Scientist: The target is a DUF2442 domain-containing protein from Chloroflexota.

Target sequence: MAINPLERIALLRDLAGAIIVEIELLPTLNLQLLRLRVDFVNGDKLHIRESWEEDVISRYAYYWLDSAEQLRVGWDNAPHHSHLLTYPHHKHVEAQTNIEESHETTLESVLLIIRERVEERHE

Starting minibinder: MLKRKFSEMSEEEKQKLYSDTDELIFEIFAKRGNVALGDKINNIFFDAFNERGGSIEDAEDIIELLYENGFDEKLSKGEFRRLEDLIESFFQ

Predicted complex (target, then binder):
């Protein structure tokens, strides 16, 4: 199945549209990779990378940055942390070296966390 | 060590080269907590290749853009060499 960026963009707008300023579809030479950047009303950014094999996401990275591009949380499933109970899923909290187990393994779950934080502080 | 020209590659081989290059860029920059810079490099890489096709001048343009954005100081010599090797393989 080919990647459908419109469905992923629609998900972003459905779940977090009220806090999104801009969604940019980033180009890639890899036909199986989707790259997006989301700018939020508070200046935070979310960098989205999804590698699709047929109709499933095999690899993902959702990196939430503040307005100075400093890491807030980076969720990914790169298979480098085999000691974690949620392996290969993990998250980097406030620093790339600060690795935690992650039970948020979808863009939907990540967006809900970001939306709650941004709406709490924006208002 | 024999490097194949991009024009001699099958579509399958080209897609693997694209995938390997994209993963290397992400790996290098995400490791440094610098995903935003990695994405900028990917954009520069893609735009140069997409606009002109794979030529030696395109590879030189990408390397120049890396220098202009300060990435020559942010990478180890080994990492920079790996990236150069992939770009050269891609644009031969």
């Amino acid at each position: 199945m080919a990647i459908n960026p419109l469905e992923r963009i629609a998900l972003l707008r459905d779940l977090a549209g009220a806090i999104i300023v801009e969604i940019e579809l980033l180009p890639t030479l890899n036909l199986q990779l989707l790259r997006l950047r989301v700018d939020f009303v508070n200046g935070d950014k979310l960098h989205i990378r999804e590698s699709w094999e047929e109709d499933v996401i095999s690899r993902y990275a959702y990196y939430w940055l503040d307005s100075a591009e400093q890491l807030r949380v980076g969720w990914d499933n790169a298979p480098h942390h085999s000691h974690l109970l949620t392996y290969p899923h993990h998250k980097h909290v406030e620093a790339q070296t600060n690795i935690e187990e992650s039970h948020e393994t979808t863009l939907e779950s990540v967006l809900l966390i970001i939306r709650e934080r941004v709406e709490e502080r924006h208002e | 060590m024999l490097k194949r020209k991009f024009s001699e590659m099958s579509e399958e081989e080209k897609q693997k080269l694209y995938s390997d290059t994209d993963e290397l860029i992400f790996e290098i920059f995400a490791k440094r907590g610098n995903v935003a810079l990695g994405d900028k490099i990917n954009n520069i890489f893609f735009d140069a290749f997409n606009e002109r096709g794979g030529s030696i001048e395109d590879a030189e343009d990408i390397i120049e853009l890396l220098y202009e954005n300060g990435f020559d100081e942010k990478l180890s010599k080994g990492e920079f060499r790996r990236l150069e090797d992939l770009i050269e393989s891609f644009f031969q």

Colleague: Every structure and binding outcome here comes from computation, not from experiment.

Scientist: Give me a call on the binder mutation D22F: keep, cut, or indifferent?

Colleague: Cut; predicted binding worsens. D22, in helix 1, forms a salt bridge with target R49 and rests against target L33. Phenylalanine adds bulk and cannot pair with arginine's charge, which may be why the variant has no reliable placement.

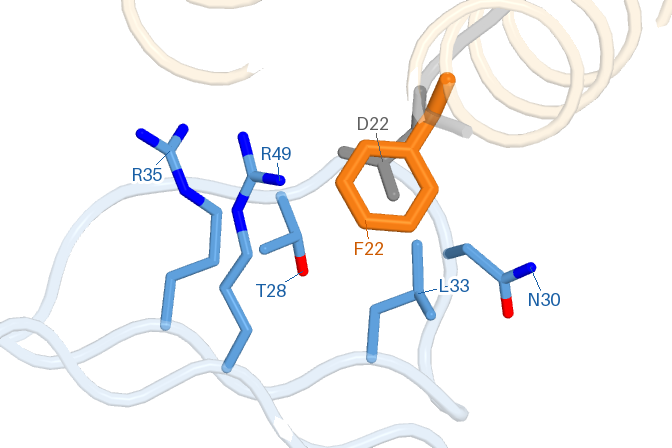
D22F near target L33 and R49, with the old side chain gray, the new one orange and target residues blue. In every panel, a dashed line is a polar contact in that particular model; a bond that most other predictions lack is treated as absent in the text.

Scientist: With D22Y and V35M together, is binding tightened or loosened?

Colleague: Loosened, going by the prediction. Tyrosine also gives up the charge facing target R49, while methionine lengthens a helix 2 side chain that sits against target H47 and Y63. The pose becomes uncertain, and either mutation could be responsible.

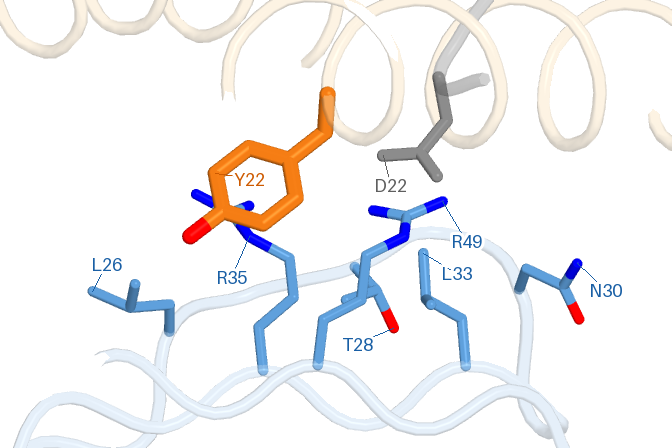
D22Y beside target L33, R35 and R49.

Scientist: Can I order D22N with D39S without worrying about losing binding?

Colleague: No, binding is expected to drop, and the docking is unreliable. Binder D39, in helix 2, forms salt bridges with target R35 and R49 and a hydrogen bond with target H47. Asparagine keeps roughly the shape of D22, but this pair removes both acids facing those arginines, a plausible cause.

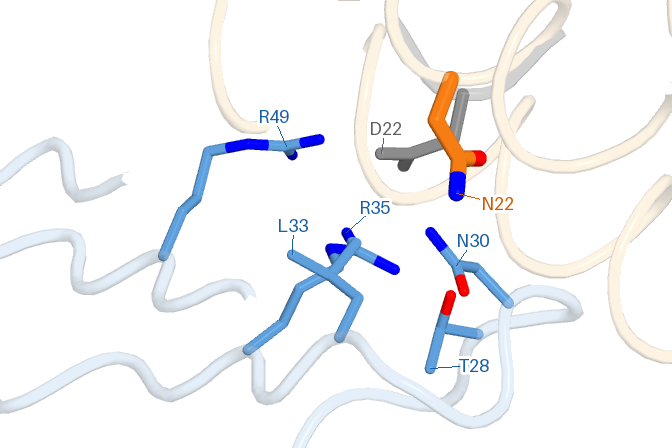
D22N overlaid on the parent's pose, near target L33 and R49.

Scientist: What's your call on Q15E plus D39N?

Colleague: Cut; modelled binding weakens. Binder Q15, in helix 1, lies against target L31 and hydrogen-bonds to its backbone. Glutamate lacks glutamine's side-chain donor, and asparagine cannot make D39's salt bridges. With no trustworthy pose, I can't divide the blame.

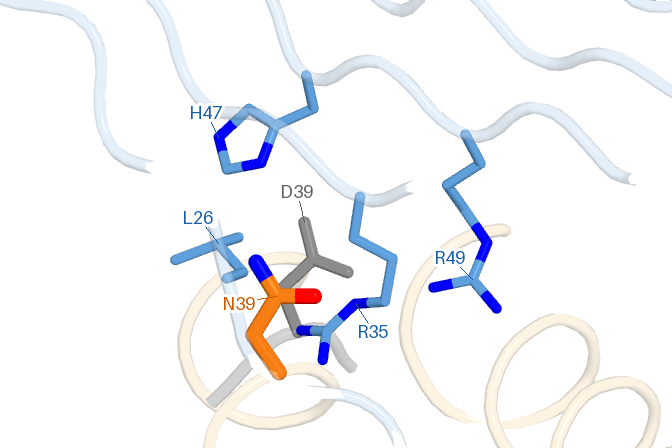
D39N overlaid on the parent's pose, with target R35, H47 and R49.

Scientist: Does N42Y tighten or loosen things?

Colleague: It loosens them, by the look of the prediction. Binder N42, in helix 2, nestles against target R35. A large ring may not fit there, though the variant's position is too uncertain to show a clash.

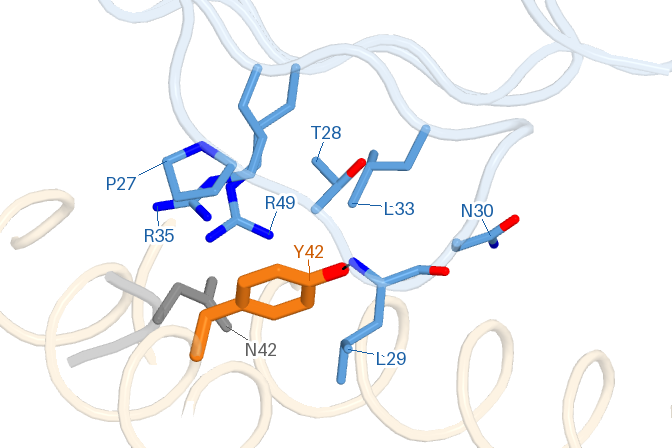
N42Y with target L33, R35 and R49 among its neighbors.

Scientist: Is Y18W safe to order?

Colleague: No, predicted binding falls. Binder Y18 leans from helix 1 onto the target loop at L29 and N30. Tryptophan is larger and lacks the hydroxyl, so shape or hydrogen bonding could matter, but no clear binding arrangement emerges.

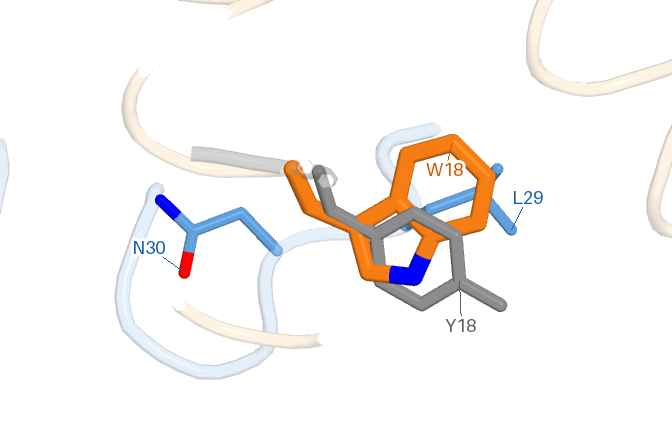
Y18W next to target L29 and N30.

Scientist: Keep or cut F26S?

Colleague: Cut; computed binding worsens, and the placement becomes doubtful. The ring of binder F26, in helix 1, covers R49 and A61 on the target's strands. Small, polar serine presumably leaves that surface uncovered.

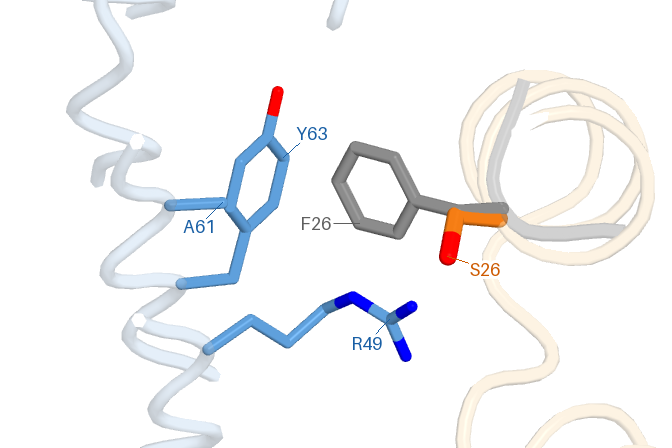
F26S overlaid on the parent's pose, by target R49, A61 and Y63.

Scientist: Is binding tighter or looser with E23Q and F46Y?

Colleague: Tighter, according to the model, so this becomes the parent. In helix 1, position 23 trades a salt bridge with target R59 for a hydrogen bond with target R49. In helix 2, Y46 keeps an aromatic ring against target P27, T28 and L29, as F46 does.

Elsewhere, binder Y18 gains contact with target T28 and a hydrogen bond to the target's L29 backbone, while binder Q15 lets go of target L31. The fit along this loop seems to shift, but neither mutation can take the credit alone.

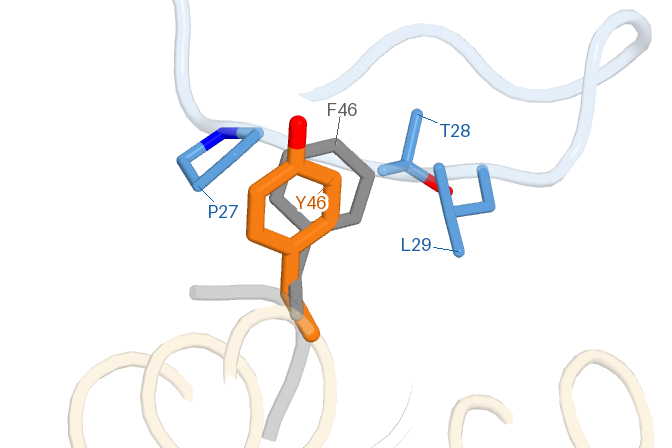
F46Y against target P27, T28 and L29.

Scientist: Could I add Q15E and N42M without losing binding?

Colleague: No, binding is predicted to drop. In this parent, Q15 only grazes target L29, and N42 only grazes target R35 and R49. Such faint contacts explain little, and the variant has no dependable pose. The added charge or the longer side chain might interfere.

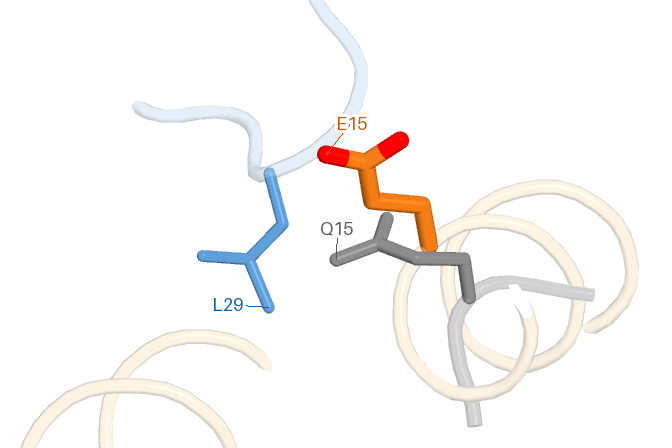
Q15E near target L29.

Scientist: Give me a call on K31E.

Colleague: Keep; predicted binding improves, and it joins the parent. Lysine and glutamate alike merely brush target Q96 from helix 1, although binder A30 gains contact with target Y63. The charge reversal might suit the arginine-bearing target surface, but no new salt bridge supports that.

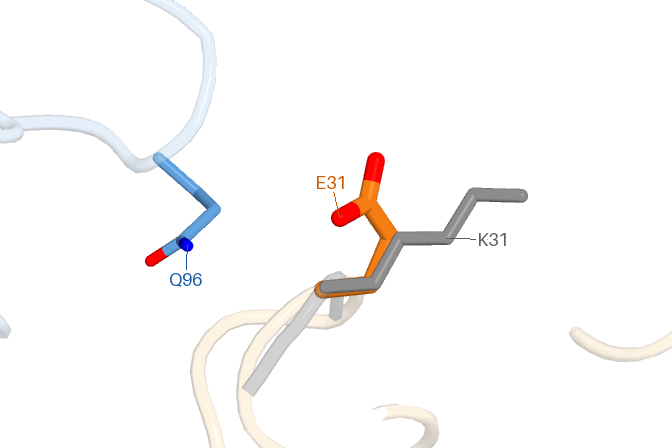
K31E near target Q96.

Scientist: Does N43H tighten or loosen binding?

Colleague: It loosens it sharply in the prediction, leaving no credible pose. Binder N43, in helix 2, touches target P27 and hydrogen-bonds to target R35. Histidine can hydrogen-bond too, but its bulkier ring probably cannot reproduce that geometry.

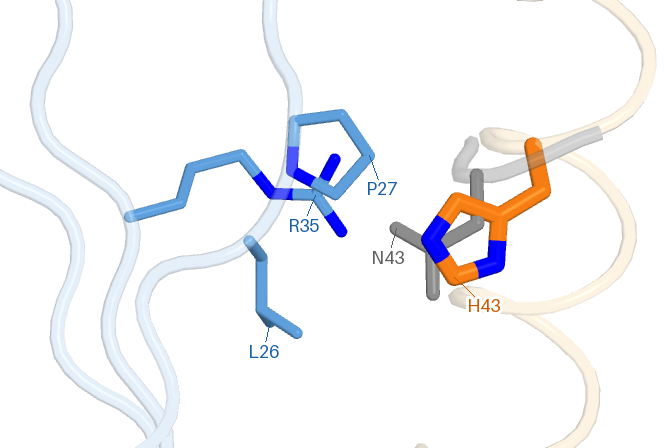
N43H with target L26, P27 and R35.

Scientist: Can I order E27T with A30S and expect binding to hold?

Colleague: No, modelled binding declines. Both sit in helix 1. E27 forms a salt bridge with target R59, whereas threonine makes no lasting target contact. Position 30 exchanges its contact with target Y63 for a backbone hydrogen bond with target Q96. Hydrogen bonds from binder S19 to target N30 and from binder Q23 to target R49 also disappear. The losses seem to outweigh the new bond.

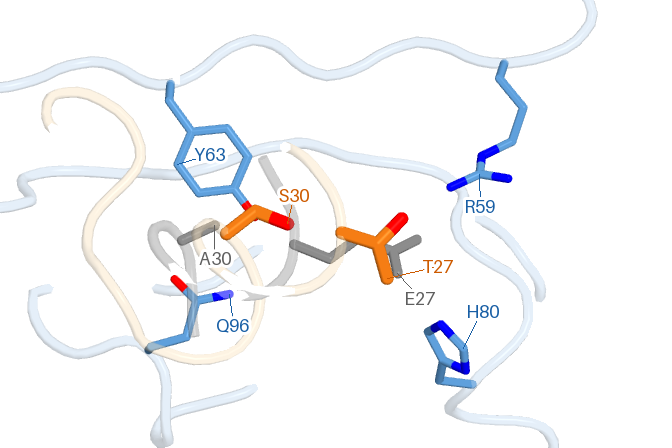
A30S and E27T with target R59, Y63, H80 and Q96.

Scientist: Keep, cut, or indifferent on E27K plus F49Y?

Colleague: Cut; predicted binding is far worse, with no settled placement. Lysine puts a positive charge where E27 pairs with target R59. Tyrosine adds a hydroxyl to binder F49, which meets the nonpolar target L29 from helix 2. Repulsion is a reasonable suspect, but this step doesn't isolate it.

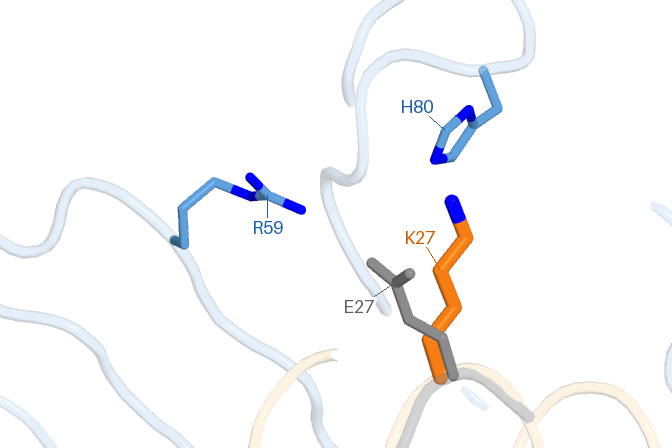
E27K near target R59 and H80.

Scientist: And E31A, tighter or looser?

Colleague: Much looser, as computed, and the pose is no longer reliable. Binder E31 hardly reaches target Q96, so direct contacts don't explain it. Glutamate does better than both lysine and alanine, which hints that negative charge matters here.

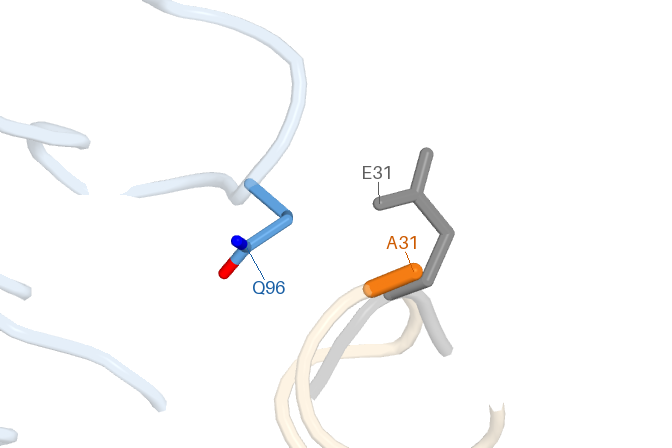
E31A overlaid on the parent's pose, near target Q96.

Scientist: Can I order A30K with N42V without worrying about binding?

Colleague: Yes, binding is predicted to improve greatly, and both go into the parent. Binder K30 keeps alanine's contact with target Y63 and reaches a new salt bridge with target D76. Lysine's hydrocarbon stem and charged tip suit that pair. Binder V42 settles against target R35, which N42 only skims. Its compact shape may fit where tyrosine or methionine would crowd, though the two mutations' contributions can't be separated.

Binder Q15 also regains its hydrogen bond to the target's L31 backbone, and binder N50 meets target L29. Meanwhile, binder Y18 loses its T28 contact and L29 backbone bond on the target, and binder F26 loses touch with target Y63.

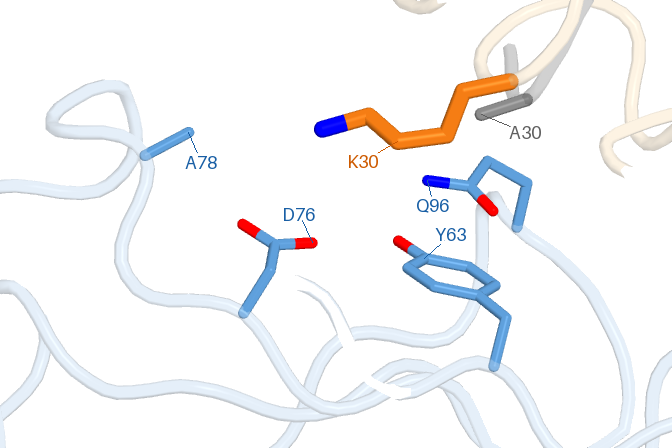
A30K with target Y63, D76, A78 and Q96.

Scientist: What's the call on F90A?

Colleague: Keep; computed binding improves. Position 90 is in helix 4, and neither side chain makes sustained contact with the target, so the interface offers no explanation. Any effect is presumably indirect.

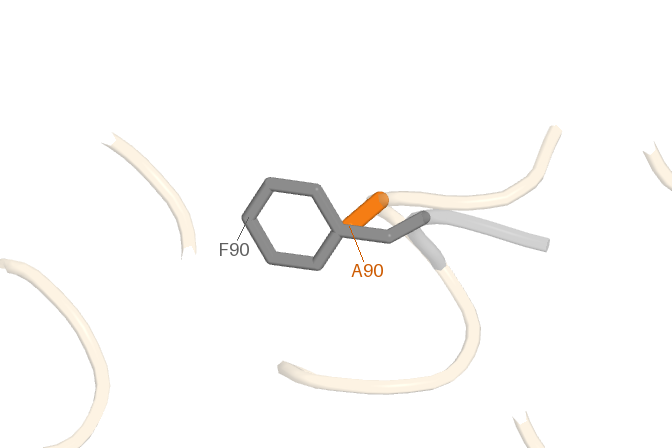
F90A, with no target residue close enough to draw.

Scientist: Which design comes out best overall?

Colleague: The one carrying E23Q, A30K, K31E, N42V, F46Y and F90A. Its predicted binding is far better than the start's, and its interface is modelled with confidence.

Final sequence: MLKRKFSEMSEEEKQKLYSDTDQLIFEIFKERGNVALGDKIVNIFYDAFNERGGSIEDAEDIIELLYENGFDEKLSKGEFRRLEDLIESAFQ

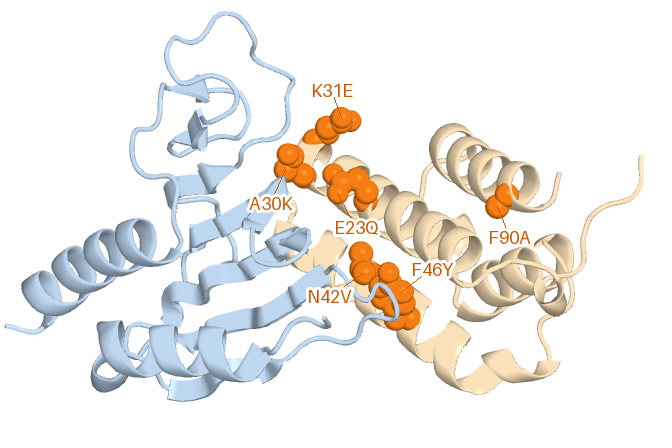
The final complex, with the target pale blue, the binder pale orange and side chains that differ from the start as orange spheres.

Scientist: So what does this target want from a binder?

Colleague: The predictions favor complementary charges along helices 1 and 2. Binder D22, E27 and D39 pair with target R49, R59 and R35, respectively, while binder K30 and K40 pair with target D76 and E69. Amides supply hydrogen bonds: binder Q15 to the target's L29 and L31 backbone, Q23 to target R49, and N43 to target R35.

They also favor aromatic rings at binder Y18, Y46 and F49 around the target loop bearing L29, and at binder F26 over target R49 and A61. Compact valines fit at binder 35, against target H47 and Y63, and at binder 42, against target R35. Glutamate at binder 31 and alanine at 90 are preferred for reasons the contacts don't reveal.

On the same predictions, avoid removing the acids at binder 22, 27, 31 or 39, shrinking F26 to serine, or putting larger rings at 18, 42 or 43. The cautions for 27 and 39 are less certain, because those positions only ever change alongside another mutation.